# Redesigning a nanobody against thiamine pyrimidine synthase, one variant at a time

The target is thiamine pyrimidine synthase from the Terrabacteria group, and the binder is a nanobody. Each chain is numbered sequentially from its first residue.

Target sequence: MMTLTERGITRPADLRGRSIGSSGLASDEALLSTILAVDGVALADVEIVNVGYDLLPAIASGRVDAVTGVYWNHETLIADREGYDVSLIRFEEWGVPPFYELVLVASEETVATRPELVTALVSAMGAGYVAAAADPAAALAALSAASPDLDVELETQAIPLSASTWLDASGQFGTQSAERWTAFGGWLAGNGLIPADLDLAAAWYPGAPASPAGTPVATPAGTPVATPVGQ

Starting nanobody, the first baseline: QVQLVESGGGLVQAEGSLRLSCLVSGDIFAYISLGWYRQAPGKQREFVARISFRGKTTYADSVRGRFTISKDNSKKTLYLQMGSLQPEDTAVYYCRLNSDRDYWGQGTQVTVSS

The structures and outcomes below were all computed, not measured, so read every statement about binding as a prediction from models.

## R54L

This variant replaced R54, in CDR2, with leucine, and it is predicted to bind much worse. In the baseline, R54 sat at the edge of the interface, only lightly touching the target's E153 and T156. The variant's modelled pose was too uncertain to show what L54 did. One plausible reason is that leucine gave up a positive charge near the acidic E153. The baseline stayed as it was.

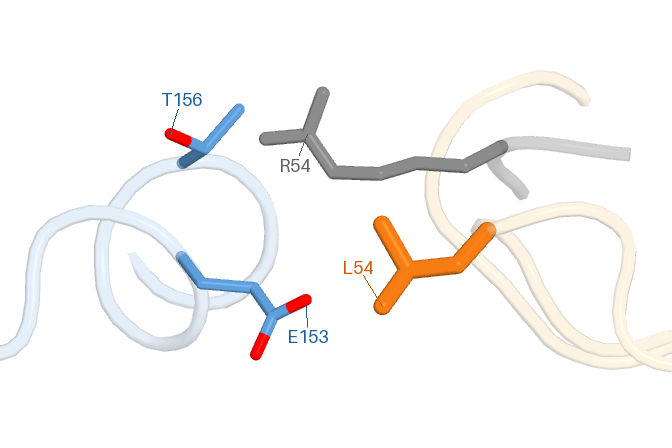
Close-up of R54L, with the old side chain in gray, the new one in orange and the target's E153 and T156 in blue. Each close-up shows one of several predicted models, with close polar atoms joined by dashes; the text goes by what most predictions agree on, which may be fewer bonds.

## R50K/F53L

Two CDR2 replacements came together here, and the calculation strongly disfavored the pair. R50 had formed salt bridges with the target's D80 and D85, while F53 rested against Q157. No reliable pose came back, so neither new contact can be described. Lysine keeps the positive charge, so charge alone doesn't account for the drop; the loss of F53's aromatic ring may have contributed. The two effects can't be separated, and the baseline was kept.

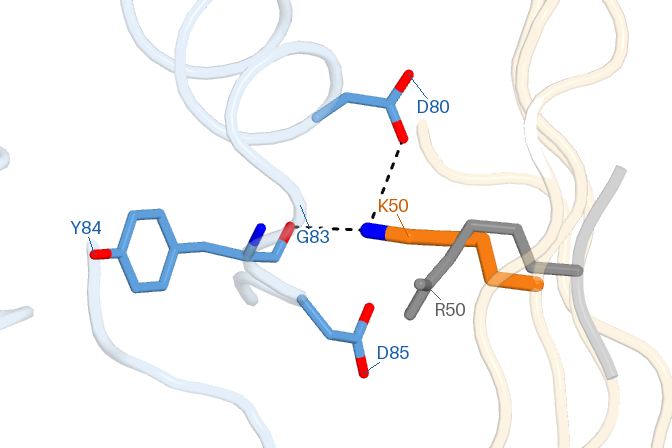
Close-up of R50K, with the target's D80, G83, Y84 and D85.

## R101K

Replacing R101, in CDR3, with lysine is expected to reduce affinity, by a plain margin. R101 had lain along the target's R90 and formed a salt bridge with E93. K101 stayed against R90 but lost the salt bridge. Nearby, the binder's N98 and the backbone of S99 gained hydrogen bonds to R90, which evidently didn't compensate in the prediction. The likely cost was the lost charge pairing with E93. The baseline didn't change.

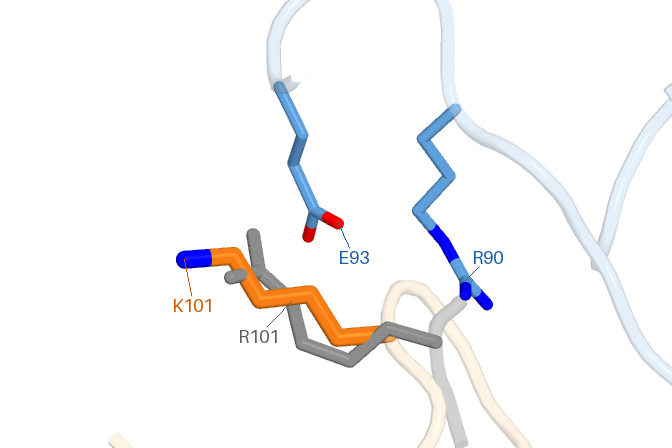
Close-up of R101K, with the target's R90 and E93.

## I32W/S33R

This variant put two larger residues side by side in CDR1, and it fell far behind in the prediction. I32 had made a nonpolar contact with the target's L161, and S33 had hydrogen-bonded to D80. The model couldn't settle on a pose for the new pair. Arginine's charge might have suited D80, so a likelier problem is bulk, though which residue did more harm is unknown. The baseline carried on unchanged.

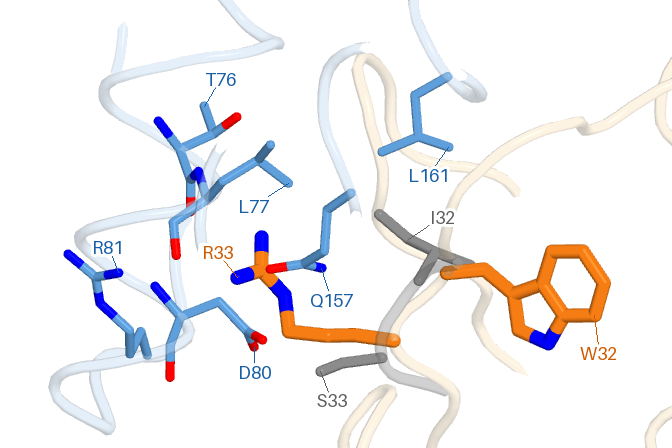
Close-up of I32W and S33R, with the variant laid onto the earlier design's pose and the target's T76, L77, D80, R81, Q157 and L161 shown.

## I32L/D100G

Leucine at position 32 in CDR1 and glycine at position 100 in CDR3 were together predicted to be severely damaging. I32 had touched the target's L161. D100 had lain against W72, while its backbone hydrogen-bonded to R90. The variant's pose was not dependable. Glycine has no side chain to set against W72, which may explain part of the loss, but I32L was never separated from it. Neither replacement was kept.

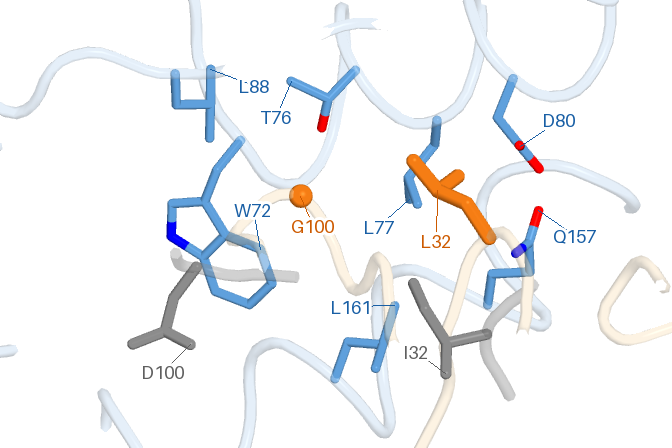
Close-up of I32L and D100G, with the variant laid onto the earlier design's pose and the target's W72, T76, L77, D80, L88, Q157 and L161 shown.

## A30S/F53W

Serine replaced A30 in CDR1 and tryptophan replaced F53 in CDR2, and the variant is predicted to bind better. Position 30 had no steady target contact before or after. F53 had rested on the target's Q157; W53 covered both T156 and Q157 and added a hydrogen bond to Q157. Tryptophan is larger than phenylalanine and its side chain can hydrogen-bond, which probably helped, although A30S wasn't tested apart. Both replacements joined the baseline.

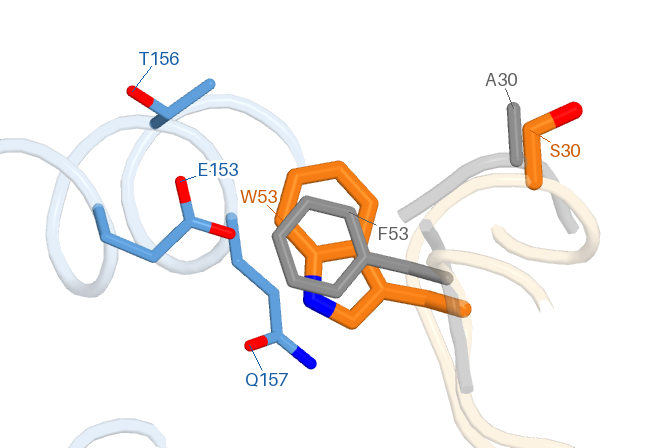
Close-up of A30S and F53W, with the target's E153, T156 and Q157.

## I32M/R54S

This variant paired methionine at position 32 with serine at position 54, and its predicted binding was far worse. In the new baseline, I32 still touched the target's L161, and R54 now formed a salt bridge with E153. No trustworthy pose emerged for the replacements. Serine is uncharged and can't maintain that salt bridge, a reasonable explanation for some of the loss. The share due to I32M is unclear. The baseline stood.

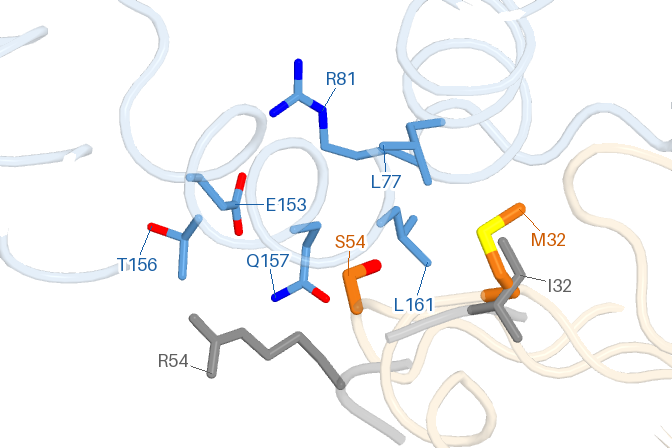
Close-up of I32M and R54S, with the target's L77, R81, E153, T156, Q157 and L161.

## F29R/I32M

Here arginine replaced F29 and methionine again replaced I32, both in CDR1; the calculation heavily disfavored the result. F29 had made no steady contact with the target, whereas I32 lay against L161. With no clear pose for the variant, the contacts can't assign blame. Methionine is longer and more flexible than isoleucine, so it may have fitted poorly, but F29R could also have contributed. The baseline was left alone.

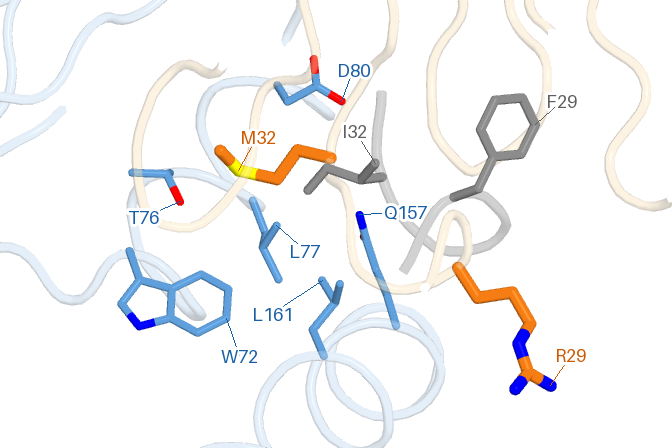
Close-up of F29R and I32M, with the variant laid onto the earlier design's pose and the target's W72, T76, L77, D80, Q157 and L161 shown.

## R54S

Tested alone, serine at position 54 is expected to reduce affinity greatly. R54's salt bridge with the target's E153 was the contact at stake, and the variant again lacked a dependable pose. Losing the positive charge is the simplest explanation. Because this was a single replacement, it shows that R54S was enough to damage this particular baseline, without I32M beside it. R54 remained.

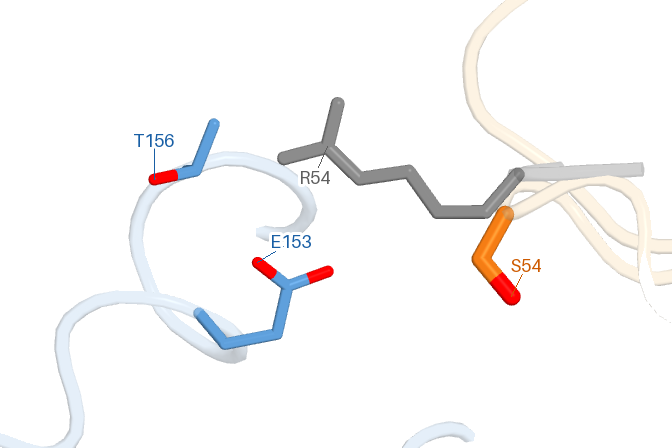
Close-up of R54S, with the variant laid onto the earlier design's pose and the target's E153 and T156 shown.

## R50G/S52V/W53F

Three CDR2 residues changed at once, and the variant came out far behind in the prediction. R50 had formed a salt bridge with the target's D85, S52 had no steady contact, and W53 had covered T156 and Q157 while hydrogen-bonding to Q157. The new pose couldn't be trusted. Glycine removes R50's charge, and phenylalanine can't make a side-chain hydrogen bond, so either loss could have hurt. The baseline kept all three original residues.

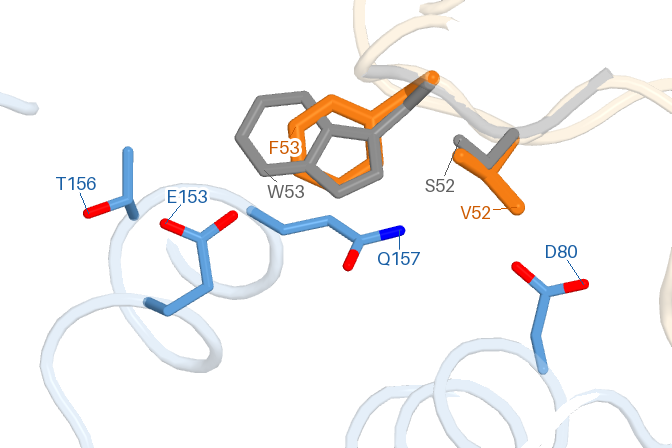
Close-up of S52V and W53F, with the variant laid onto the earlier design's pose and the target's D80, E153, T156 and Q157 shown.

## F29R/T58N

Arginine at position 29 in CDR1 and asparagine at position 58 in CDR2 were together predicted to bind worse. R29 made no steady contact, and N58 only grazed the target's G83. Elsewhere in CDR1, S30 moved onto L161 and I32 onto T76 and L77, while I28 lost L161 and Y31 lost P160 and L161. This exchange of contacts doesn't clearly explain the result. The baseline remained in place.

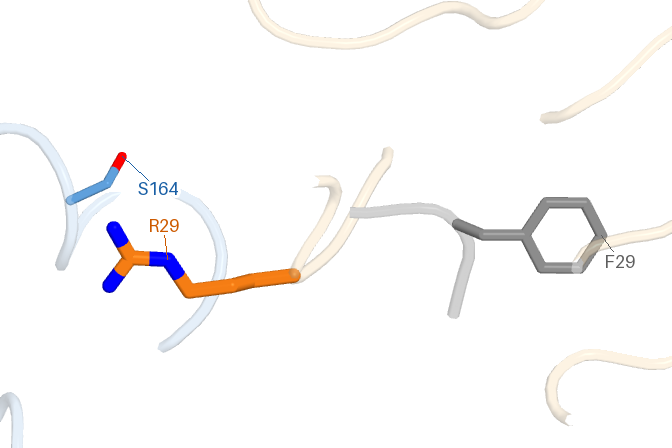
Close-up of F29R, with the old binder laid onto the new pose and the target's S164 shown.

## F29R/R54S/T57I

This variant combined arginine at position 29 with serine at 54 and isoleucine at 57, and it is predicted to bind better. The backbone at R29 hydrogen-bonded to the target's Q157, while S54 lost the salt bridge with E153. Position 57 had no steady contact either way. CDR1 showed the same exchange of contacts as in F29R/T58N, so that shift alone can't explain the gain. R54S was evidently tolerated in this company, but the contacts don't show why. All three replacements entered the baseline.

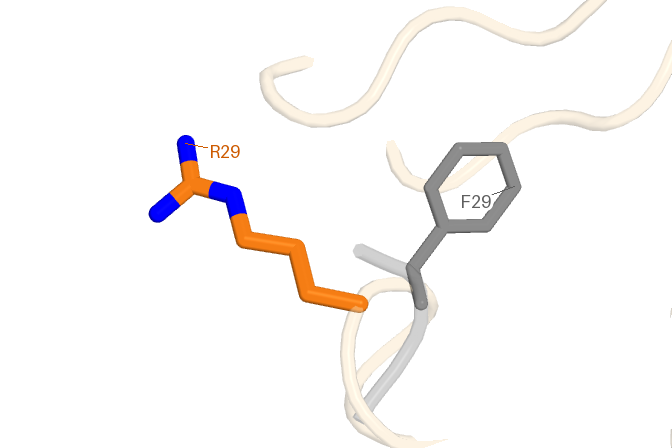
Close-up of F29R, with no target residue close enough to be drawn.

## I32V

Valine in place of I32 was favored by the calculation over the baseline. Both side chains lay against the target's T76, L77 and D80, so valine kept the nonpolar contact with one carbon fewer. R50 also gained a salt bridge with D85. A slightly smaller side chain may simply have fitted better here. This was a single replacement, so the predicted gain belongs to I32V, and V32 joined the baseline.

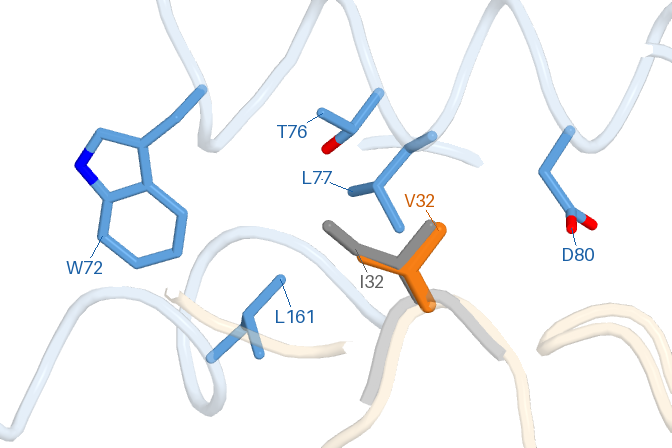
Close-up of I32V, with the target's W72, T76, L77, D80 and L161.

## S30G/V32I/I57T

This variant put glycine at position 30 and returned positions 32 and 57 to isoleucine and threonine; it is predicted to bind far worse. S30 had lain against the target's L161, whereas G30 only skimmed Q157, P160 and L161. I32 kept V32's contacts, and T57 had none. R29 reached S164, but R101 lost its contact with R90. Glycine's missing side chain may have weakened the cover over L161, though the three effects remain entangled. The baseline held.

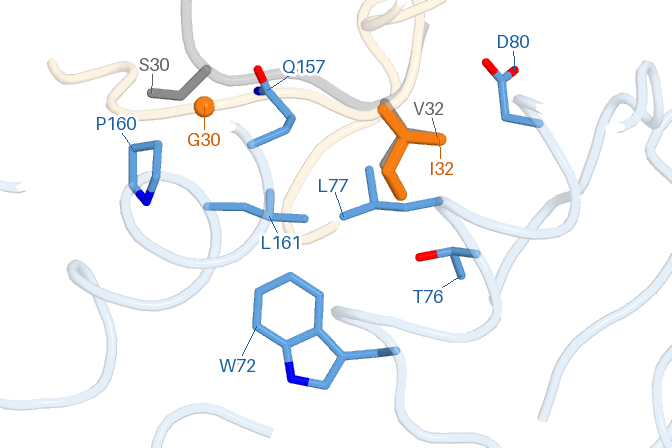
Close-up of S30G and V32I, with the target's W72, T76, L77, D80, Q157, P160 and L161.

## D100M

Replacing D100, in CDR3, with methionine is predicted to be damaging, to a plain but not extreme degree. M100 kept the contact with the target's W72, added T165, and preserved the backbone hydrogen bond to R90. S30 also gained hydrogen bonds to Q157 and a contact with P160, while R101 lost R90. The extra contacts didn't rescue the variant. Losing aspartate's negative charge near R90 may have mattered. D100 was retained.

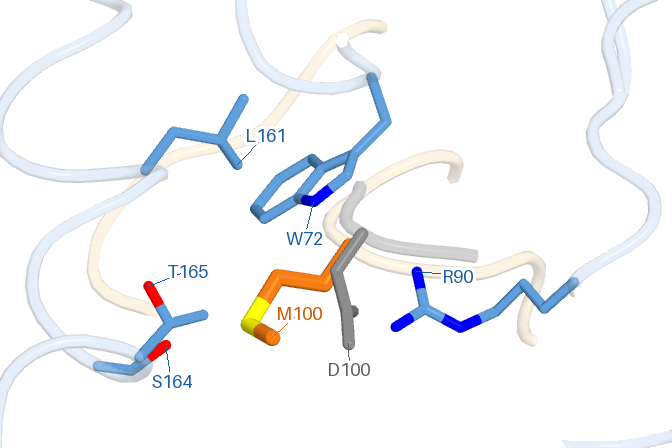
Close-up of D100M, with the target's W72, R90, L161, S164 and T165.

## R29K/Y31N/S52A

Two CDR1 replacements and one in CDR2 were made together, and affinity is expected to fall sharply. R29 had only brushed the target's Q157, Y31 had hydrogen-bonded to Q157 through its backbone, and S52 had hydrogen-bonded to D80. The variant's pose was unreliable. Alanine can't make S52's side-chain hydrogen bond, a likely cost, but the other two changes weren't isolated. None was adopted.

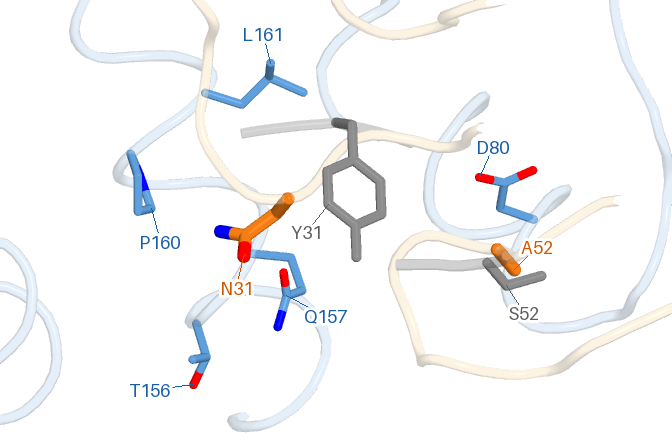
Close-up of Y31N and S52A, with the target's D80, T156, Q157, P160 and L161.

## R96K

Lysine at position 96, in CDR3, was strongly disfavored by the calculation. Yet K96 kept every contact listed for R96: hydrogen bonds to the target's T5, S87 and the backbone of V86, and the salt bridge with D85. The binder's D102 even gained a contact with S87. The contacts therefore don't explain the drop. Arginine and lysine share a charge but differ in shape, which may matter here. R96 stayed.

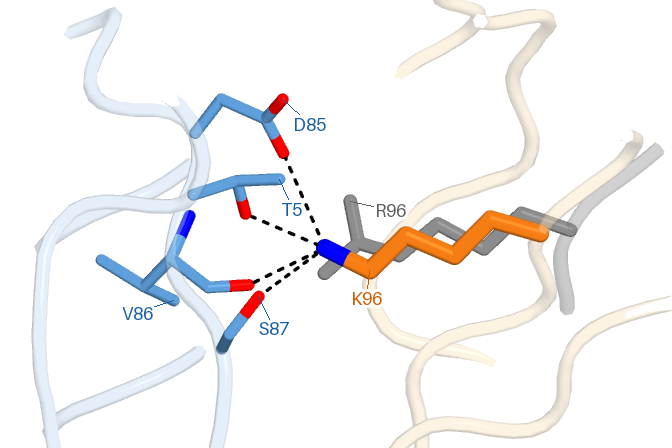
Close-up of R96K, with the target's T5, D85, V86 and S87.

## The best design overall

The I32V variant finished as the best design, and it is predicted to bind far better than the starting nanobody. It carries F29R, A30S, I32V, F53W, R54S and T57I.

Final nanobody sequence: QVQLVESGGGLVQAEGSLRLSCLVSGDIRSYVSLGWYRQAPGKQREFVARISWSGKITYADSVRGRFTISKDNSKKTLYLQMGSLQPEDTAVYYCRLNSDRDYWGQGTQVTVSS

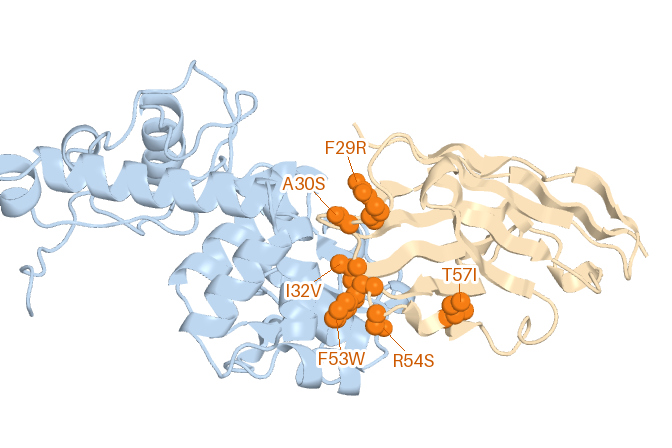
The whole final complex, with the target in pale blue, the binder in pale orange and the side chains that differ from the start as orange spheres.

## What this target favors in a binder

The predictions favor arginines facing the target's acidic residues: R50 toward D80 and D85, R96 toward D85, and R101 toward E93. Lysine alone was disfavored at 96 and 101. At 50 it failed only alongside F53L, so that case is less certain.

Position 32 wants a compact, branched nonpolar side chain against T76, L77 and D80. Valine beat isoleucine directly; tryptophan, leucine and methionine failed only in combinations. At 53, a large aromatic looks best. In the final model W53 spans L77, D80, R81, E153, L154 and Q157, and hydrogen-bonds to the backbone of L77, though its arrival coincided with A30S.

Small polar residues suit positions 30 and 52, where S30 meets L161 and S52 hydrogen-bonds to D80, but the evidence comes from combined replacements. D100 is worth keeping beside W72 and R90, since methionine alone was predicted to be worse.

Position 54 depends on its surroundings: losing arginine alone was predicted to be very damaging, yet serine was accepted together with F29R and T57I. The predictions advise against removing charge opposite the acidic residues, crowding position 32, or assuming that preserved contacts guarantee preserved binding.